# Antibody mutations at the surface of a halobacterial zinc finger protein

## Sequences and site

Target, a small CPxCG-related zinc finger protein from Halobacteria: MNCPHCQTPLLRFPVADEWRPHLPEDSPGAAICPTCLTLEPDPDPPSTTPDFGEIGEPFPEGEAAVPMAVAIGLLDSLALNRAEISELFAAVEEAGTDPLLVLDRLATTGGVDSRVDLQGRRQQLEQLLE

Starting antibody Fv: VH: EVQLVESGGGLVQPGKSLKLSCEASGFTVDYYHMHWVRQAPGRGLESVAYIRKRSDEIKYADAVKGRFTVSRDNAKNLLFLQMNILKSEDTAMYYCARAYSYLDYWGQGTMVTVSS VL: DIQMTQSPSSLPASLGDRVTINCQASQDSLADINWYQQKPGKAPKLLIYYYSNLADGVPSRFSGSGSGRDSSFTISSLESEDIGSYYCQQNDEGLATFGPGTKLEIK

Co-folded model of the target and the binder:
């Protein structure tokens, strides 16, 4: 399963029941491009967690990884998805990760070429979620 | 295959009511933001209403507030637009469209003509 | 209320031309600018989201640019199937607010 935009192999992962409502059709899994951060629903995900470090060093591991990945996919539209992003970021924070810092570091360390301006999104979200 | 089919349009006199339906297939209507957008003959696209995914939060354009009502029937995968107190200015092709992040699929529309 | 403007309102062009349409929102918002095509007698179709991202299946001759309140939409080499109207759009508290449209015609 490759990214439709980058042709990079997608990082495929299972999504726990609590996060499935944030995916189209309550998909049991998702896939994220480690280069452009495009998120796709995956109706037949693998049972094992991928190496999210392929996205870059700033990307969290553990309990924060999946909600952070789903939230990044929803950054395609803040106008429509800010309530969902806020809920997911709260879960990322509860798992011990600062989601705004993750966005800032991903935007500045290189290695990703996101389809949305991560620094711009980070600034918008800081003003909205305070 | 994602599909949206509008129905219920027609010719109606001013002051009367009409109910439009949008039948969704290939996706679950409750899991997407749903929009009603209209287009008067020879004119541009105009937003009518929006209902948030997984919610009863609805927004209406000022021109239709108090006259139009959006609803869903999740069991039948239908979206509705109840149009009351119709005016000649409401004459338009009415589209339903879905959005997860963008309005990515549209129906072909149903024509509503409000005329004496 | 956010209002959107587009220029030009009408664009006669020849096959093979490079054409550009500009869009501006009246005020700053959270919303990004998207672009839609409406062929004669058809429903609108998403072409571009977030200023520059092509929707699935959209030919590479279409492109967009911009940030904030401003966006430009370009067809690098006009084809006969590109005839129709083009609308920029953003969401205003959920509602889909459209620009007035640009009618693209073969001259």
């Amino acid at each position: 399963m490759n990214c439709p935009h980058c042709q990079t192999p997608l990082l495929r992962f299972p999504v726990a029941d609590e996060w499935r409502p944030h995916l189209p059709e309550d998909s049991p899994g998702a896939a994220i491009c480690p280069t452009c951060l495009t998120l796709e629903p995956d109706p037949d995900p693998p049972s094992t967690t991928p190496d999210f470090g392929e996205i870059g060093e700033p990307f969290p591991e553990g309990e924060a990884a999946v909600p952070m990945a789903v939230a990044i996919g929803l950054l395609d539209s803040l106008a429509l998805n800010r309530a969902e992003i806020s809920e997911l970021f709260a879960a990322v924070e509860e798992a011990g990760t600062d989601p705004l810092l993750v966005l800032d570091r991903l935007a500045t360390t290189g290695g990703v070429d996101s389809r949305v301006d991560l620094q711009g999104r980070r600034q918008q979200l800081e003003q909205l979620l305070e | 295959e994602v599909q949206l089919v509008e129905s219920g349009g027609g010719l109606v006199q001013p002051g009367k009511s009409l109910k439009l339906s949008c039948e969704a297939s290939g996706f679950t209507v409750d899991y997407y933001h749903m929009h009603w957008v209209r287009q008067a003959p020879g004119r541009g696209l105009e937003s009518v209403a929006y209902i948030r995914k997984r919610s009863d939060e609805i927004k209406y354009a000022d021109a239709v507030k108090g006259r139009f009502t959006v609803s869903r029937d999740n069991a039948k995968n239908l979206l509705f637009l109840q149009m009351n107190i119709l005016k000649s200015e409401d004459t338009a092709m009415y589209y339903c469209a879905r959005a997860y992040s963008y309005l990515d699929y549209w129906g072909q529309g149903t024509m509503v003509t409000v005329s004496s | 209320d956010i209002q959107m403007t587009q220029s030009p309102s009408s664009l006669p062009a020849s096959l093979g031309d490079r054409v550009t349409i500009n869009c501006q929102a009246s005020q700053d918002s959270l919303a990004d600018i998207n672009w839609y095509q409406q062929k004669p007698g058809k429903a609108p179709k998403l072409l571009i989201y977030y200023y520059s991202n092509l929707a699935d299946g959209v030919p590479s001759r279409f492109s967009g640019s911009g940030s904030g309140r401003d966006s430009s939409f370009t067809i690098s080499s006009l084809e006969s199937e590109d005839i129709g109207s083009y609308y920029c759009q953003q969401n205003d508290e959920g509602l889909a607010t459209f620009g007035p449209g640009t009618k693209l015609e073969i001259k």

Numbering is sequential along each chain, and residues without a VH or VL label belong to the target. All structures and binding effects were computed rather than measured.

Initially, VH met target residues P21–D26, VL met R115–D117 and the helix bearing R121 and L128, and both chains reached the intervening L74–E84 region. Each candidate was compared with the template, the best design up to that point.

## CDR-H3 and the surrounding loops

VH A99E was predicted to improve binding. In CDR-H3, alanine had only grazed L80, whereas glutamate packed against it, presumably using its longer aliphatic stem. VL D92 also gained a salt bridge to R82, although VH H33 and VH Y50 lost contacts with L80. This candidate became the template.

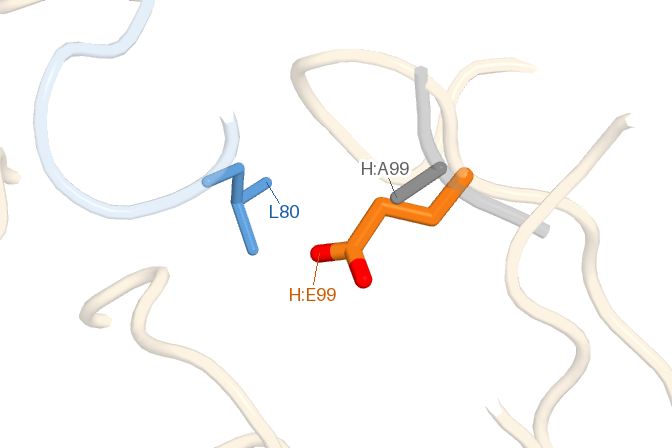
VH A99E beside target L80, with the old side chain in gray, the new one in orange and target residues in blue. Throughout, dashed lines are the polar contacts of just the one model drawn; the description keeps to bonds found in a majority of the models.

VH Y32K, VH R54W and VL N53Q together were predicted to impair binding severely. The original residues had hydrogen-bonded to E25 and the backbones of P21 and R115, respectively. The antibody adopted a different pose, with the tryptophan against P24, E25 and L39–P41 and the other two barely engaged. No single mutation could be blamed.

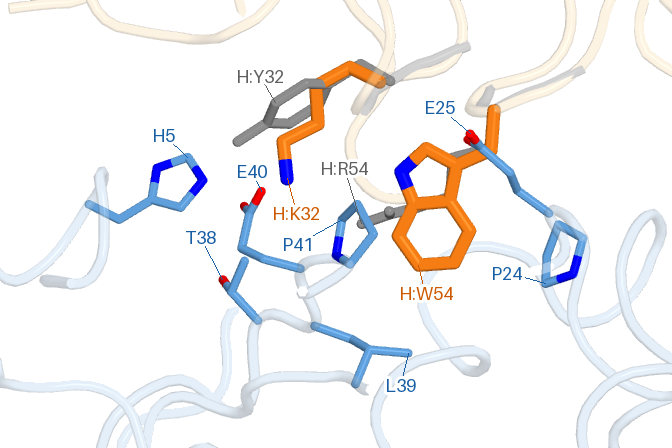
VH R54W and VH Y32K with target H5, P24, E25 and T38–P41, the old binder superimposed on the new pose.

A candidate carrying VH F27V, VL L30I and VL D32G was expected to be a much weaker binder. VH F27 had been marginal, but VL L30 had packed against A79, R82, Q124 and L128, and VL D32 had paired with R121. No reliable pose emerged, possibly because glycine removed that salt bridge while isoleucine reshaped the adjacent packing.

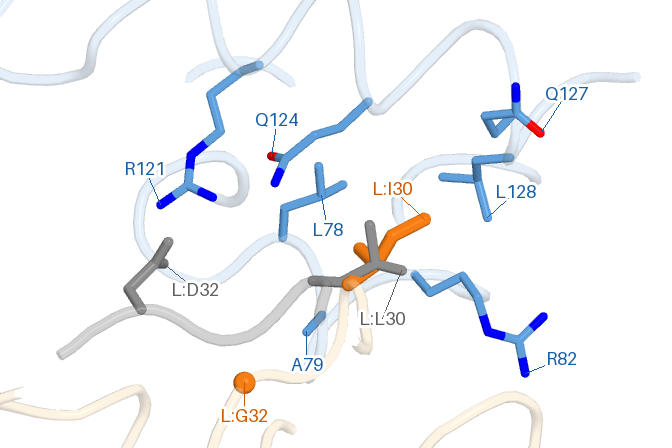
VL L30I and VL D32G with target A79, R82, R121, Q124 and L128.

Combining VH R54Y, the reversion VH E99A and VL N91G was predicted to be strongly deleterious. Tyrosine kept arginine's packing on P21 but not its backbone hydrogen bond, alanine withdrew from L80, and glycine lost a hydrogen bond to S77. The VL D92–R82 bridge also disappeared, and contacts gained elsewhere apparently did not compensate.

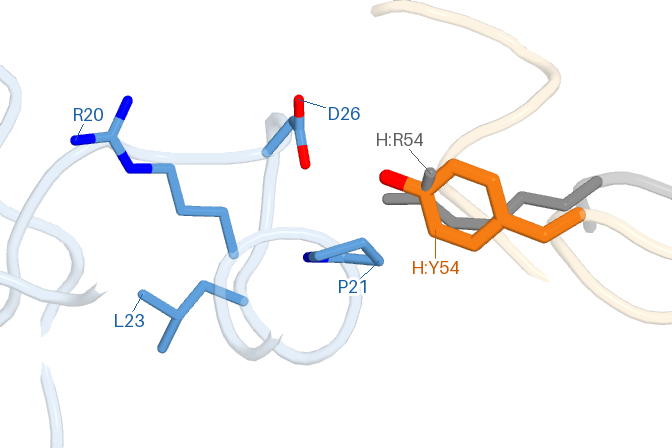
VH R54Y with target R20, P21, L23 and D26.

VH Y32R with VL D32E and VL Y50L was predicted to destabilize the complex greatly, and the model found no dependable pose. The replaced residues had engaged E25, R121 and the R115–D117 loop, respectively. Glutamate preserved the charge, but its extra length or the loss of either aromatic ring may have spoiled the fit.

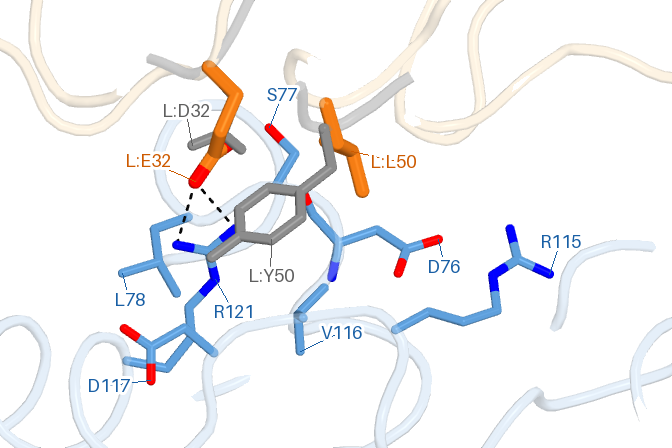
VL Y50L and VL D32E with target R115, V116, D117 and R121.

The VH S101M candidate was predicted to bind more tightly. Serine had packed only against D76, while methionine reached L74, D76, S77 and N81. Its flexible, nonpolar side chain probably filled this space better, outweighing the loss of VH contacts with D26 and E84. The mutation was carried forward.

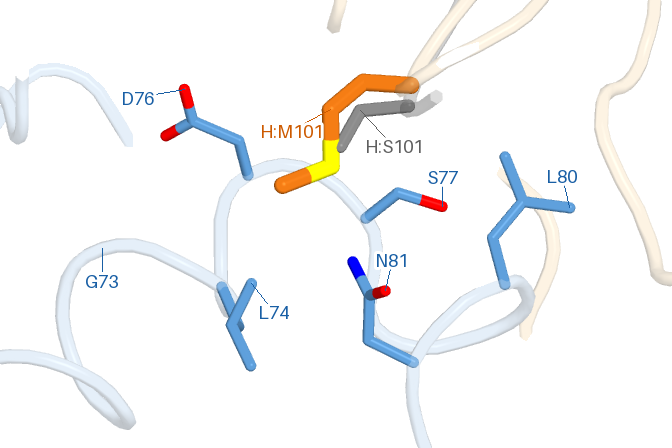
VH S101M with target L74, D76, S77 and N81.

## The light-chain loops

VL S29R was predicted to weaken binding greatly. In CDR-L1, serine had only brushed Q124, and arginine found no lasting partner. VL L30 lost its packing on A79 and R82, as did VL Y50 on R115. Added positive charge near an arginine-rich surface may have been unfavorable, but the residue's own contacts did not explain the effect.

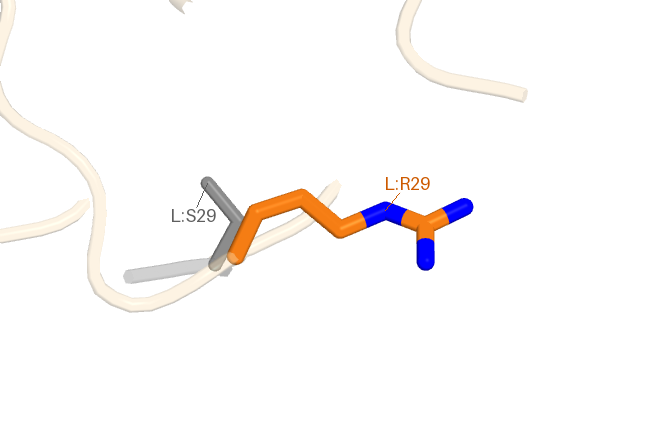
VL S29R, with no target residue close enough to be drawn.

For VL D92F, the prediction was a far weaker binder. This CDR-L3 aspartate had packed against A79 and formed a salt bridge with R82, and the variant could not be placed reliably. Lost charge pairing, the bulk of the ring, or both could have been responsible.

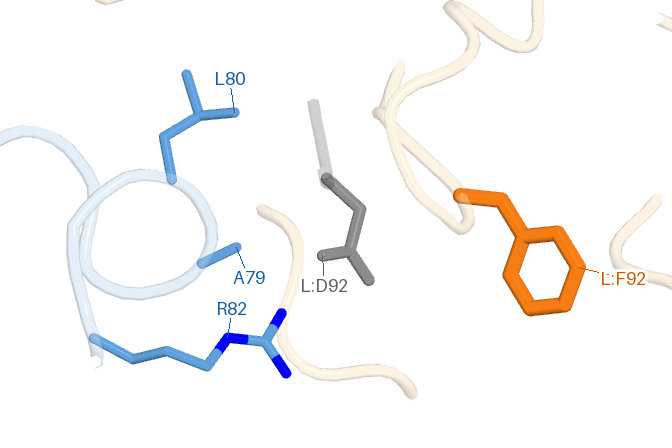
VL D92F with target A79, L80 and R82, the variant superimposed on the earlier pose.

Together, VL Y49D, VL N53R and VL A55K were predicted to be beneficial. Framework residue VL Y49 had hydrogen-bonded to R115, whereas aspartate made no steady contact, nor did either residue at VL position 55. In CDR-L2, arginine gave up asparagine's bond to the R115 backbone but kept the packing and gained a salt bridge to D76, despite the like charge of R115 nearby. VH Y102 gained a hydrogen bond to D76, and VL E93 a bridge to R82. These polar pairings plausibly contributed, although no mutation was isolated. All three entered the template.

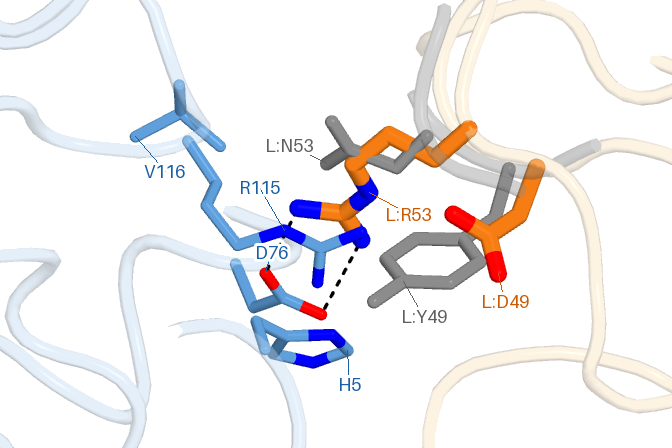
VL N53R and VL Y49D with target D76, R115 and V116.

## The P21–D26 segment and the central surface

VH Y100V was predicted to impair binding. This CDR-H3 tyrosine had packed on P24 and hydrogen-bonded to the H22 backbone, while valine merely skimmed L80. Bonds from VH T28 to E25 and VH Y102 to D76 also vanished, suggesting that the long, hydroxyl-bearing ring helped seat neighboring residues.

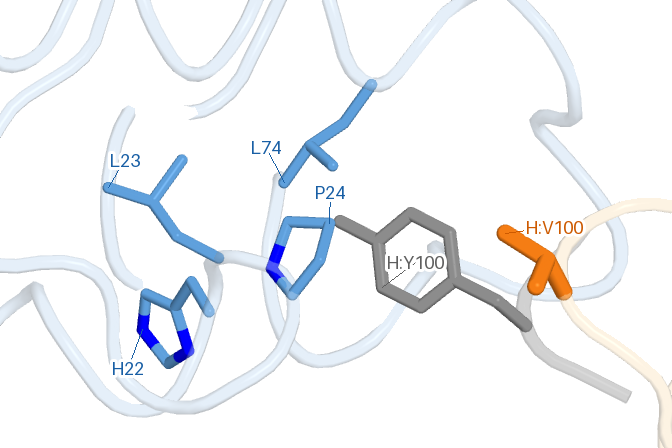
VH Y100V with target H22, L23, P24 and L74.

VL E93V was predicted to be neutral and was not retained. It exchanged a salt bridge with R82 for packing on L80. The hydrophobic contact may have offset the loss, particularly with VL D92 still available to pair with R82.

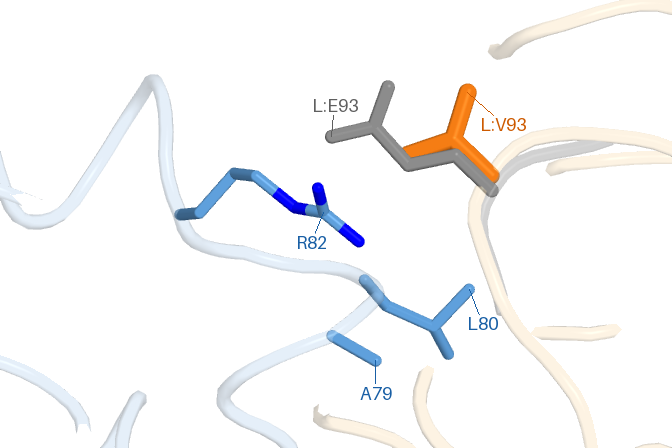
VL E93V with target A79, L80 and R82.

With VH R54K, VL L30V and VL Y50D, the antibody was predicted to bind much more weakly, in a different pose. Lysine met D76 and S77 in place of arginine's partner, D26. Valine left the L78, A79, Q124 and L128 patch, and aspartate lost tyrosine's hold on V116 and the D117 backbone. Shrinking both VL side chains may have undermined the original orientation.

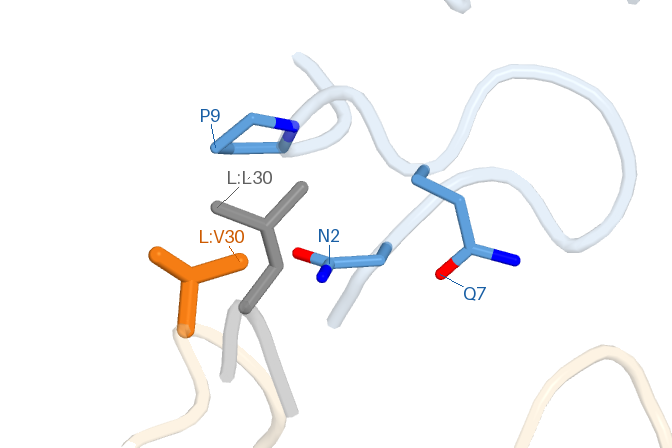
VL L30V with target N2, Q7 and P9, the old binder superimposed on the new pose.

VH K53R was expected to leave binding essentially unchanged, and the template was kept. In CDR-H2, lysine had lain loosely beside P21, H22 and E84. Arginine added a hydrogen bond to the P21 backbone, which apparently offered little net gain.

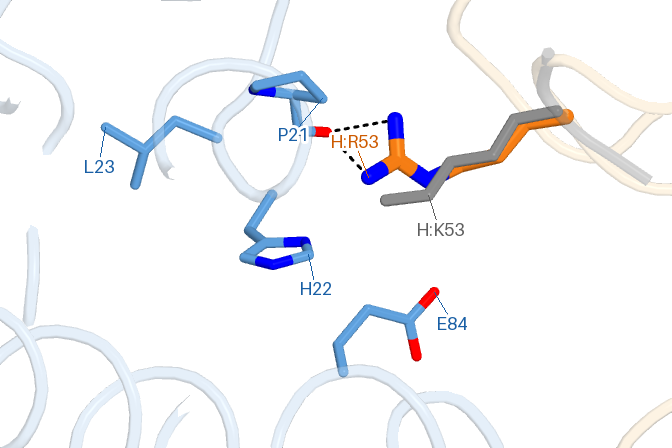
VH K53R with target P21, H22, L23 and E84.

VH R54Y, VH M101K and VL R53F were jointly predicted to destabilize the complex substantially. Tyrosine replaced the D26 salt bridge with a hydrogen bond and packing on P21. Lysine paired with D76 but abandoned L74, S77 and N81, while phenylalanine kept the R115 packing but lost the D76 bridge. The new charge pair seemingly could not make up for these combined losses.

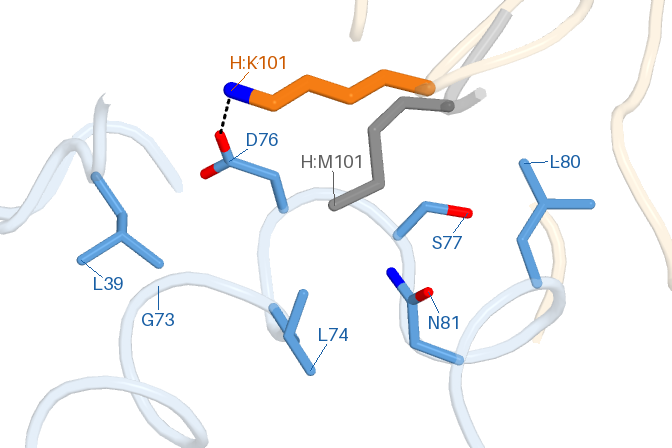
VH M101K with target L74, D76, S77 and N81.

## Final design

The best design carried VH A99E and S101M with VL Y49D, N53R and A55K. It had a confidently modelled interface and was predicted to bind far more tightly than the starting antibody.

Final sequences: VH: EVQLVESGGGLVQPGKSLKLSCEASGFTVDYYHMHWVRQAPGRGLESVAYIRKRSDEIKYADAVKGRFTVSRDNAKNLLFLQMNILKSEDTAMYYCAREYMYLDYWGQGTMVTVSS VL: DIQMTQSPSSLPASLGDRVTINCQASQDSLADINWYQQKPGKAPKLLIDYYSRLKDGVPSRFSGSGSGRDSSFTISSLESEDIGSYYCQQNDEGLATFGPGTKLEIK

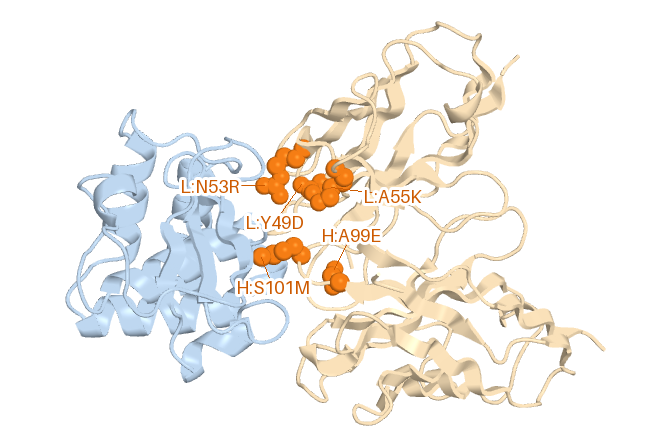
The final complex, with the target in pale blue, the binder in pale orange and side chains differing from the start as orange spheres.

## What the target favors

The predictions favored long side chains in CDR-H3: glutamate at VH 99 against L80, tyrosine at VH 100 against H22 and P24, and methionine at VH 101 against L74, D76, S77 and N81. They also favored aspartate at VL 92, opposite R82. Each preference was supported by a single mutation.

Evidence from combined mutations was less direct. It favored arginines at VH 54 and VL 53 facing D26 and D76, aspartate at VL 32 facing R121, leucine at VL 30 against A79 and L128, and tyrosines at VH 32 and VL 50 against E25 and V116–D117.

VH 53 tolerated arginine and VL 93 tolerated valine. The predictions argued against arginine at VL 29, phenylalanine at VL 92, valine at VH 100, and replacing several established contacts at once.